Engineer: The target is a DUF1365 domain-containing protein from Alphaproteobacteria.

Target sequence: MSGDPASAILAGIVRHRRLRPFVHDLRYRVFSLLLDLDELPVLDDRLRLFAYNRRGLFAFHDRDHGPGDGRPLRGWIERVLSDAGIAEKPARIRILCFPRLLGHVFNPISVYFCLDAEGGLIAMLCEVSNTFGLRHVYLLPAEPGDSLANGFRQACDKALHVSPFIDMAMRYRFHVVMRDGRFRMLIHTDDGDGPLLVASHGALAQPLGDRAILRLLIRHPLSSWKIIAGIHWEAWRLWRKGARFRRSPPAPATEVTVAPRRQRERFDRHRGAA

Starting binder sequence: MNWELEKKKLKFYKEGAEKGDPDMAFKFKSQAYEAIIDVEFSDEFSEEEKKEKIKFLDEELEEIEKKNQ

Co-folded model of the target and the binder:
């Protein structure tokens, strides 16, 4: 018996701990979905309360993610992997996201787990968007033997031009574990002055189905609205505190940053090719 | 969850972080946040035990965060 449903509801807590300029520590009780991309049409057909690319109580739309063009996401993910030199095609792709609820969408982060046929992790993609329509994707390659069950850690550096006279390097460190129906994700953000933000999500997984959706809504009828309102309110509050006084760089609709592999010494193979 | 083992892991990472190793500081913070999540969702602990364990973990995090400031 497979112990892991392919698609699940994750019910739990998100914590945002901002360390600078002021300590601001927020916790929200939330729910999210962990969806297998290949299951989306089947879920749409079988469930009454979940819809794929259609109106529904809960809905997932391809246009809310990735390039935003409404095409199925697997092709885009495979291209992102191929462009980064990852030739292996995932046997399964699972996406952690917030669904549309009653037509409302606010999806600040989507995380894609690209899995091989044995359930090993090929790569993780972390897609971050803001309320201004900018998206950025962090591609985090895995090493052989990495899995969600054993825990996956990876770091990614990105230089940001947040000031007209200062280039600021940002370091993002990811840690994700999915084991025994428990999900944990941590994102540490550091800048040149040290630790800046820690975001965490801890949740219990349950199979995605109409009864589970109903139980969630009955138990937490205002949680969806609190999530949407809370996220917008916090983004506004942080903006007004000047903590995000930045000018967005000119960027394409979706930008991808590839984390370096946890590489061994590979310098000599590439020096001679130019 | 094995709470005594978690404390031993945290102590190990904390000692490395105190020596200025940023990877050990990251591992400490990551392990501490994971432990908080595991405690919060545990069926093994009373609500009072959860509060005590989370308080301990938050205090450890605050200590490390101050040193890395």
């Amino acid at each position: 018996m497979s112990g892991d449903p392919a698609s699940a509801i994750l019910a739990g807590i998100v914590r945002h701990r901002r360390l600078r300029p002021f300590v601001h520590d927020l916790r929200y009780r939330v729910f999210s979905l962990l969806l297998d991309l290949d299951e989306l049409p089947v879920l749409d057909d079988r469930l009454r309360l979940f819809a794929y690319n259609r109106r529904g109580l809960f809905a997932f739309h391809d246009r809310d993610h990735g390039p935003g063009d409404g095409r199925p996401l697997r092709g885009w993910i495979e291209r992102v992997l191929s462009d980064a030199g990852i030739a292996e095609k995932p046997a399964r792709i699972r996406i952690l996201c917030f669904p549309r609820l009653l037509g409302h969408v606010f999806n600040p982060i989507s995380v894609y787990f690209c899995l091989d046929a044995e359930g090993g992790l090929i790569a993780m993609l972390c897609e971050v968007s803001n309320t201004f329509g900018l998206r950025h994707v962090y591609l985090l390659p895995a090493e052989p033997g990495d899995s969600l069950a054993n825990g996956f850690r990876q770091a990614c550096d990105k230089a940001l031009h947040v000031s007209p006279f200062i280039d600021m390097a940002m370091r993002y460190r990811f840690h994700v574990v999915m084991r025994d129906g428990r999900f944990r994700m941590l994102i540490h953000t550091d800048d040149g002055d040290g630790p800046l933000l820690v975001a965490s999500h801890g949740a219990l997984a349950q199979p995605l189905g109409d009864r589970a959706i109903l139980r969630l809504l009955i138990r937490h009828p205002l949680s969806s609205w609190k999530i949407i309102a809370g996220i917008h309110w916090e983004a506004w509050r942080l903006w007004r505190k000047g903590a995000r006084f930045r000018r967005s760089p000119p960027a394409p609709a979706t930008e991808v940053t590839v984390a370096p592999r946890r590489q061994r010494e590979r310098f000599d193979r590439h020096r001679g090719a130019a | 969850m094995n709470w005594e083992l978690e404390k031993k892991k945290l102590k190990f990472y904390k000692e490395g972080a105190e020596k200025g190793d940023p990877d050990m500081a990251f591992k400490f913070k990551s392990q501490a946040y994971e432990a908080i999540i595991d405690v919060e969702f545990s069926d093994e602990f009373s609500e009072e035990e959860k509060k005590e364990k989370i308080k301990f973990l938050d205090e450890e995090l605050e200590e490390i965060e101050k040193k890395n400031q």

Analyst: Every structure and every effect on binding here is a computational prediction, not a measurement.

Engineer: The first step is Phe26 to His, in the binder's second helix. The phenylalanine rests against the target's Arg173 and His188. Does this help or hurt?

Analyst: It is predicted to help greatly, and His26 joins the running best. Histidine keeps the same packing partners, although the binder's Glu40 loses its salt bridge to target Arg27. The contacts don't explain so large a gain, but a smaller ring able to hydrogen bond may suit these polar neighbours better.

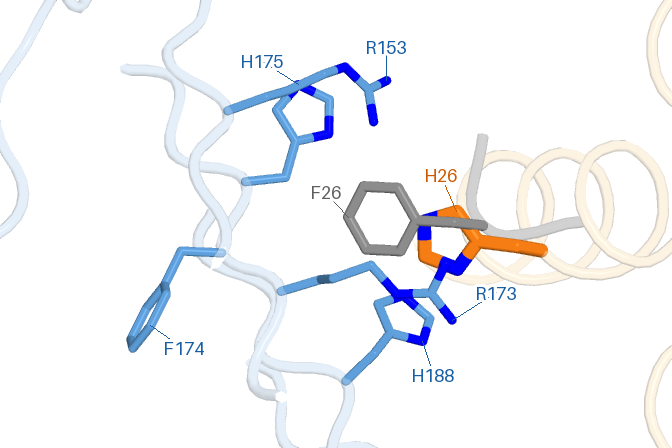
Phe26 to His near target Arg173 and His188, with the old side chain in gray, the new one in orange and target residues in blue. Each close-up shows one of several predicted models, with close polar atoms joined by dashes; only those that persist from model to model count as bonds in the text.

Engineer: Further along that helix, Ile37 packs against target Arg184 and Gly202. Is Ile37 to Phe a favourable substitution?

Analyst: No, it is modelled as unfavourable, so Ile37 stays. The binder adopts a different pose, with the ring against target His175, Val176, Val177, Arg184 and Leu186. It probably cannot fit where isoleucine sat, and touching more residues does not make up for the move.

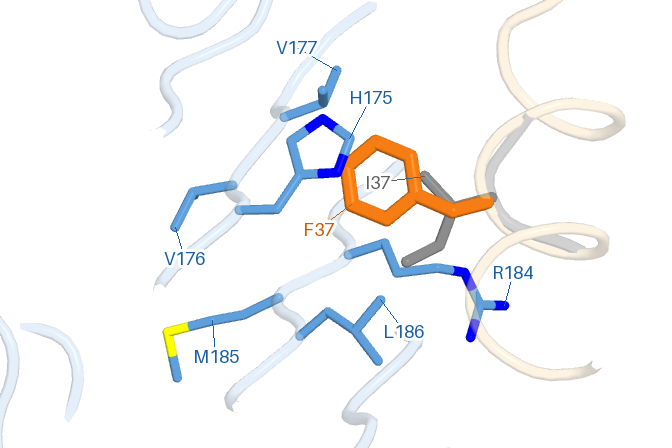
Ile37 to Phe with target His175, Val177, Arg184 and Leu186, the old binder laid onto the new pose.

Engineer: The binder's Phe41 covers target Gly12, Ile13, Gly202, Ala203 and Leu204, and its backbone hydrogen bonds to Arg182. With Phe41 to Leu, does binding go up, down or stay flat?

Analyst: The prediction is about flat, and Phe41 is retained. Leucine holds on to target Gly202, Ala203 and Leu204 but gives up the rest. Meanwhile, binder Tyr33 gains packing against target His188, and Glu40 recovers its salt bridge to Arg27. Those gains may offset the smaller hydrophobic footprint.

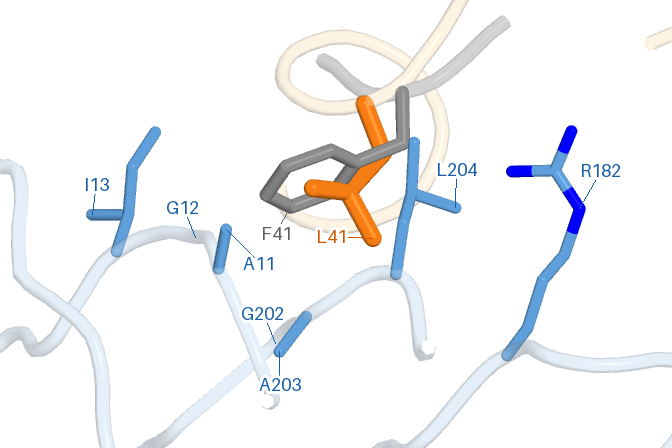
Phe41 to Leu beside target Gly12, Ile13, Gly202, Ala203 and Leu204.

Engineer: In the running best, Ser30 only grazes target Arg153, His175, Leu186 and His188. Does Ser30 to Ala reduce binding?

Analyst: Yes, the predicted drop is steep, so serine stays. The variant has no reliable placement on the target. Alanine removes just the hydroxyl, which hydrogen bonds to target His175 in the starting design, so that group may matter more than its light contacts suggest.

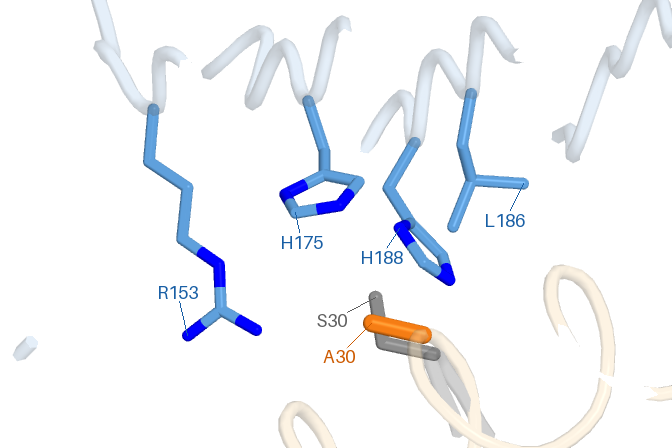
Ser30 to Ala among target Arg153, His175, Leu186 and His188.

Engineer: Ser42, in the loop after the binder's second helix, brushes target Arg182. Does Ser42 to Gly help or hurt?

Analyst: It hurts badly in the prediction and is dropped. No convincing complex emerges. So faint a contact hardly accounts for that, but glycine's flexibility might loosen the end of the helix carrying Phe41.

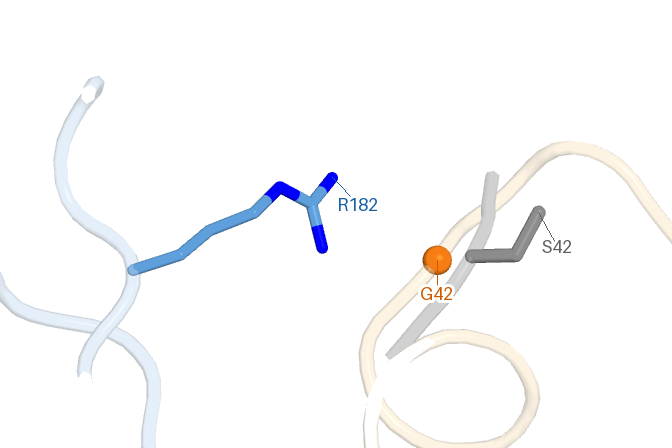
Ser42 to Gly near target Arg182, the variant laid onto the earlier design's pose.

Engineer: Gln69, the binder's C-terminal residue, has no steady contact with the target. Is Gln69 to Lys favourable?

Analyst: It is computed to be roughly neutral, so the running best is unchanged. Lysine finds no lasting partner either, which probably leaves its charge exposed to solvent.

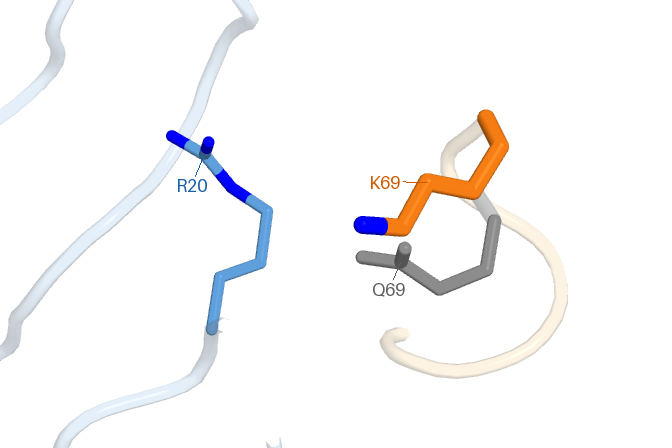
Gln69 to Lys, shown with target Arg20.

Engineer: Back in the second helix, Ile36 makes only glancing contact with target Arg15. Up, down or flat for Ile36 to Asp?

Analyst: Far down, by the prediction, and Ile36 remains. The binder no longer has a dependable pose. An acid near arginine sounds attractive, but aspartate is a poor helix former, and isoleucine may support the binder's own hydrophobic packing.

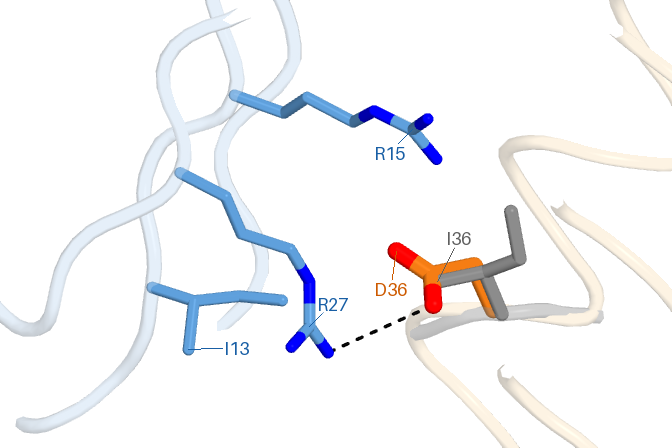
Ile36 to Asp near target Ile13, Arg15 and Arg27.

Engineer: The binder's Asp38 forms a salt bridge with target Arg184. Does Asp38 to Thr weaken binding?

Analyst: Yes, it is expected to weaken it greatly, so Asp38 is kept. Where the variant sits becomes uncertain. Threonine has no charge to pair with the arginine, and its branching near the backbone may also disfavour the helix.

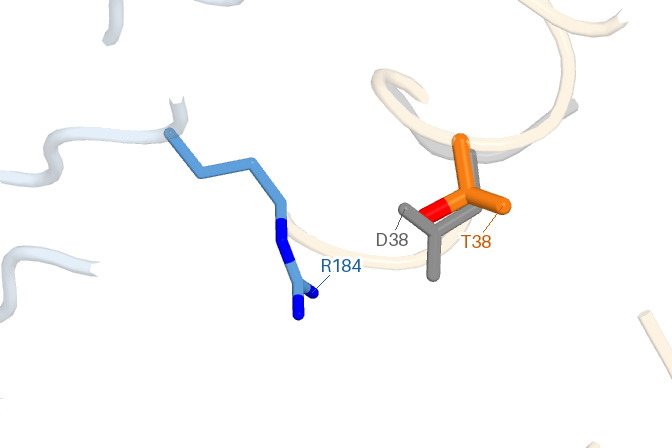
Asp38 to Thr beside target Arg184, the variant laid onto the earlier design's pose.

Engineer: One turn earlier, Glu34 hydrogen bonds to target His175, and both packs against Arg184 and forms a salt bridge with it. Does Glu34 to Val help or hurt?

Analyst: It hurts predicted binding severely and is not carried forward. The pose shifts, valine merely skims target His175, Arg184 and Leu186, and binder Phe41 loses its packing on target Ile13. Glutamate's reach and charge seem to hold the helix in register.

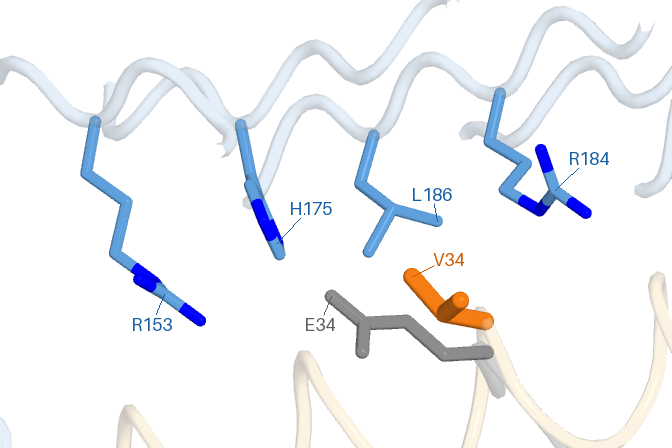
Glu34 to Val among target Arg153, His175, Arg184 and Leu186.

Engineer: The binder's Tyr33 lies across target Arg15, Arg17, Leu186 and Val198. Would Tyr33 to Arg be favourable?

Analyst: No, it is predicted to be highly unfavourable, and tyrosine stays. The variant finds no trustworthy binding position. The likely costs are losing a broad ring over the hydrophobic residues and putting positive charge beside the target's arginines.

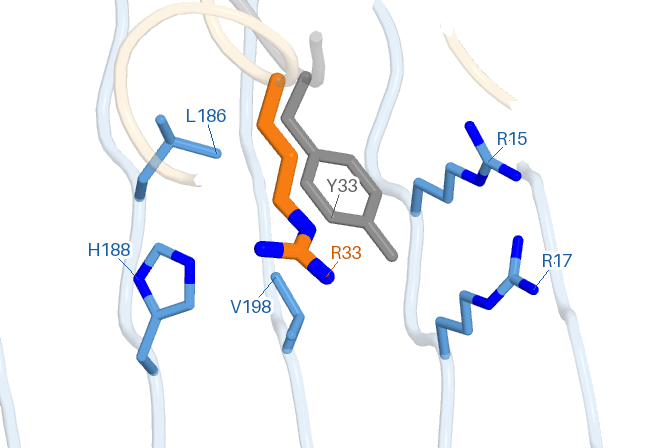
Tyr33 to Arg among target Arg15, Arg17, Leu186 and Val198.

Engineer: Lys29, on the same helix, lightly touches target His188 and Pro195. Is binding up, down or flat with Lys29 to Arg?

Analyst: Up in the prediction, and Arg29 joins His26 in the running best. Arginine packs properly against target Pro195. The charge is unchanged, so the gain plausibly comes from its longer reach and flat guanidinium group meeting the proline ring.

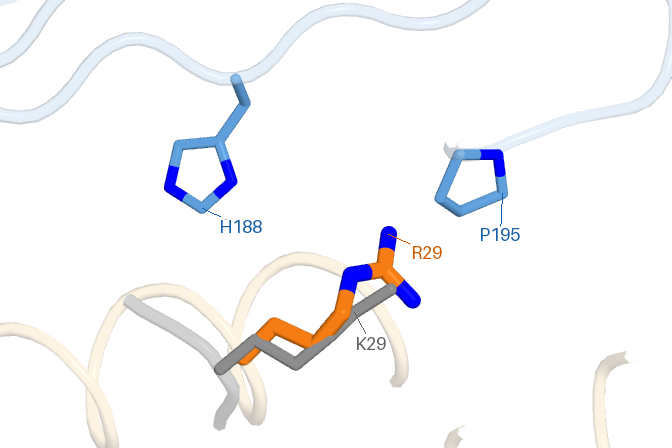
Lys29 to Arg beside target His188 and Pro195.

Engineer: In the binder's third helix, Glu65 makes a salt bridge with target Arg17 and leans on Leu19. Does Glu65 to Asn reduce binding?

Analyst: Yes, the computed loss is large, so Glu65 stays. No well-defined pose remains. Asparagine is shorter and uncharged, and probably cannot anchor this helix in the same way.

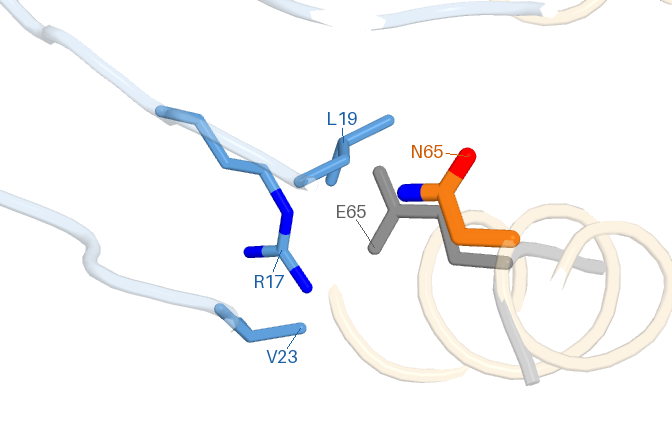
Glu65 to Asn near target Arg17, Leu19 and Val23.

Engineer: In the current running best, Gln69 just brushes target Leu19. Does Gln69 to Leu help or hurt?

Analyst: It is predicted to help, and Leu69 enters the running best. Leucine makes only faint contact with target Pro195, and binder Tyr33 loses a hydrogen bond to target Arg17. These contacts don't explain the gain. Since lysine was neutral here, hydrophobicity might contribute, but that is tentative.

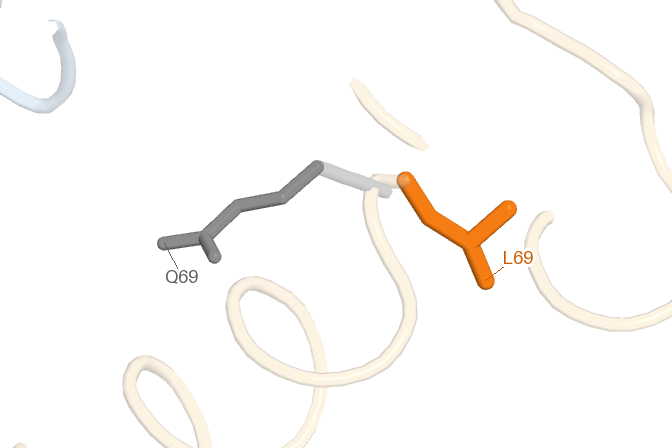
Gln69 to Leu, the old binder laid onto the new pose, with no target residue close enough to be drawn.

Engineer: The binder's Ser30 now sits in light contact with target His175 and His188. Is Ser30 to Leu a favourable change?

Analyst: No, it is modelled as strongly unfavourable, and Ser30 is kept. Leucine packs against target Arg153 and His175, but binder Tyr33 loses its packing on target Arg15. Alanine also fared badly, so bulk alone cannot be the explanation. Both remove the hydroxyl, suggesting that this spot prefers a small polar side chain.

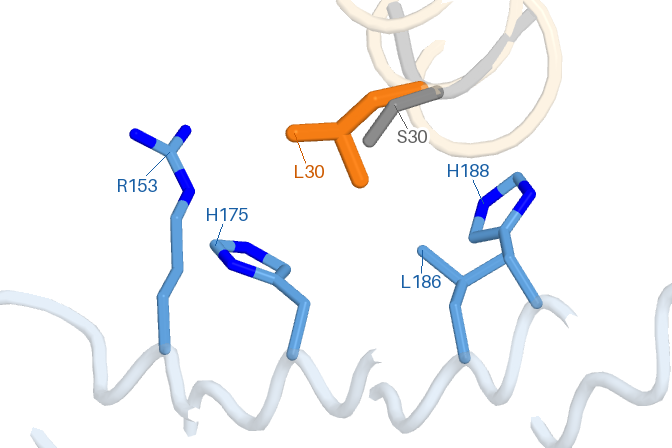
Ser30 to Leu among target Arg153, His175, Leu186 and His188.

Engineer: Which design comes out best overall?

Analyst: The one carrying Phe26 to His, Lys29 to Arg and Gln69 to Leu. It is predicted to bind far better than the starting design, with a confidently modelled interface.

Final binder sequence: MNWELEKKKLKFYKEGAEKGDPDMAHKFRSQAYEAIIDVEFSDEFSEEEKKEKIKFLDEELEEIEKKNL

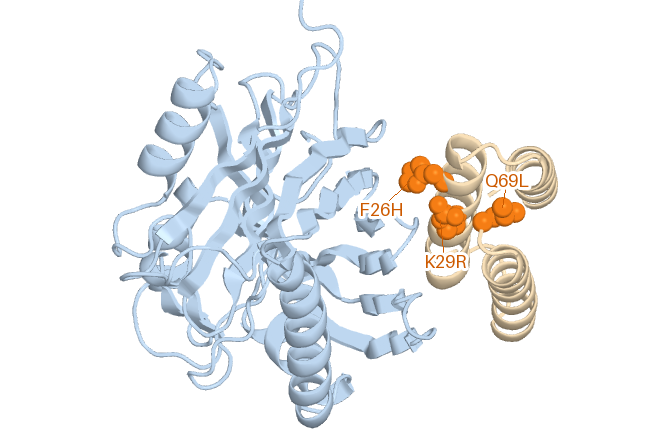
The whole final complex, with the target in pale blue, the binder in pale orange and the side chains that differ from the start as orange spheres.

Engineer: So what does this target want from a binder?

Analyst: The predictions favour acids facing its arginine-rich strands. In the final model, binder Glu34 pairs with target Arg153 and Arg184 and hydrogen bonds to His175, while Asp38 also meets Arg184 and Glu65 meets Arg17. Binder Asp43 pairs with target Arg182, and Asp58 with Arg15 and Arg27, though neither position was varied.

Among those charges, the predictions favour well-fitted packing from the binder's second helix: aromatic Tyr33 over target Leu186 and Val198, compact Ile37 at Gly202, and phenylalanine or leucine at position 41 against Leu204. They also prefer His26, which in the final model hydrogen bonds to target Arg173, along with Arg29 against target Pro195 and, for unclear reasons, Leu69.

They argue against neutralising the acids at binder positions 34, 38 and 65, or placing arginine at 33 or a bulky ring at 37. They also favour keeping Ser30, Ile36 and Ser42, which hardly touch the target yet fare poorly under every substitution tried.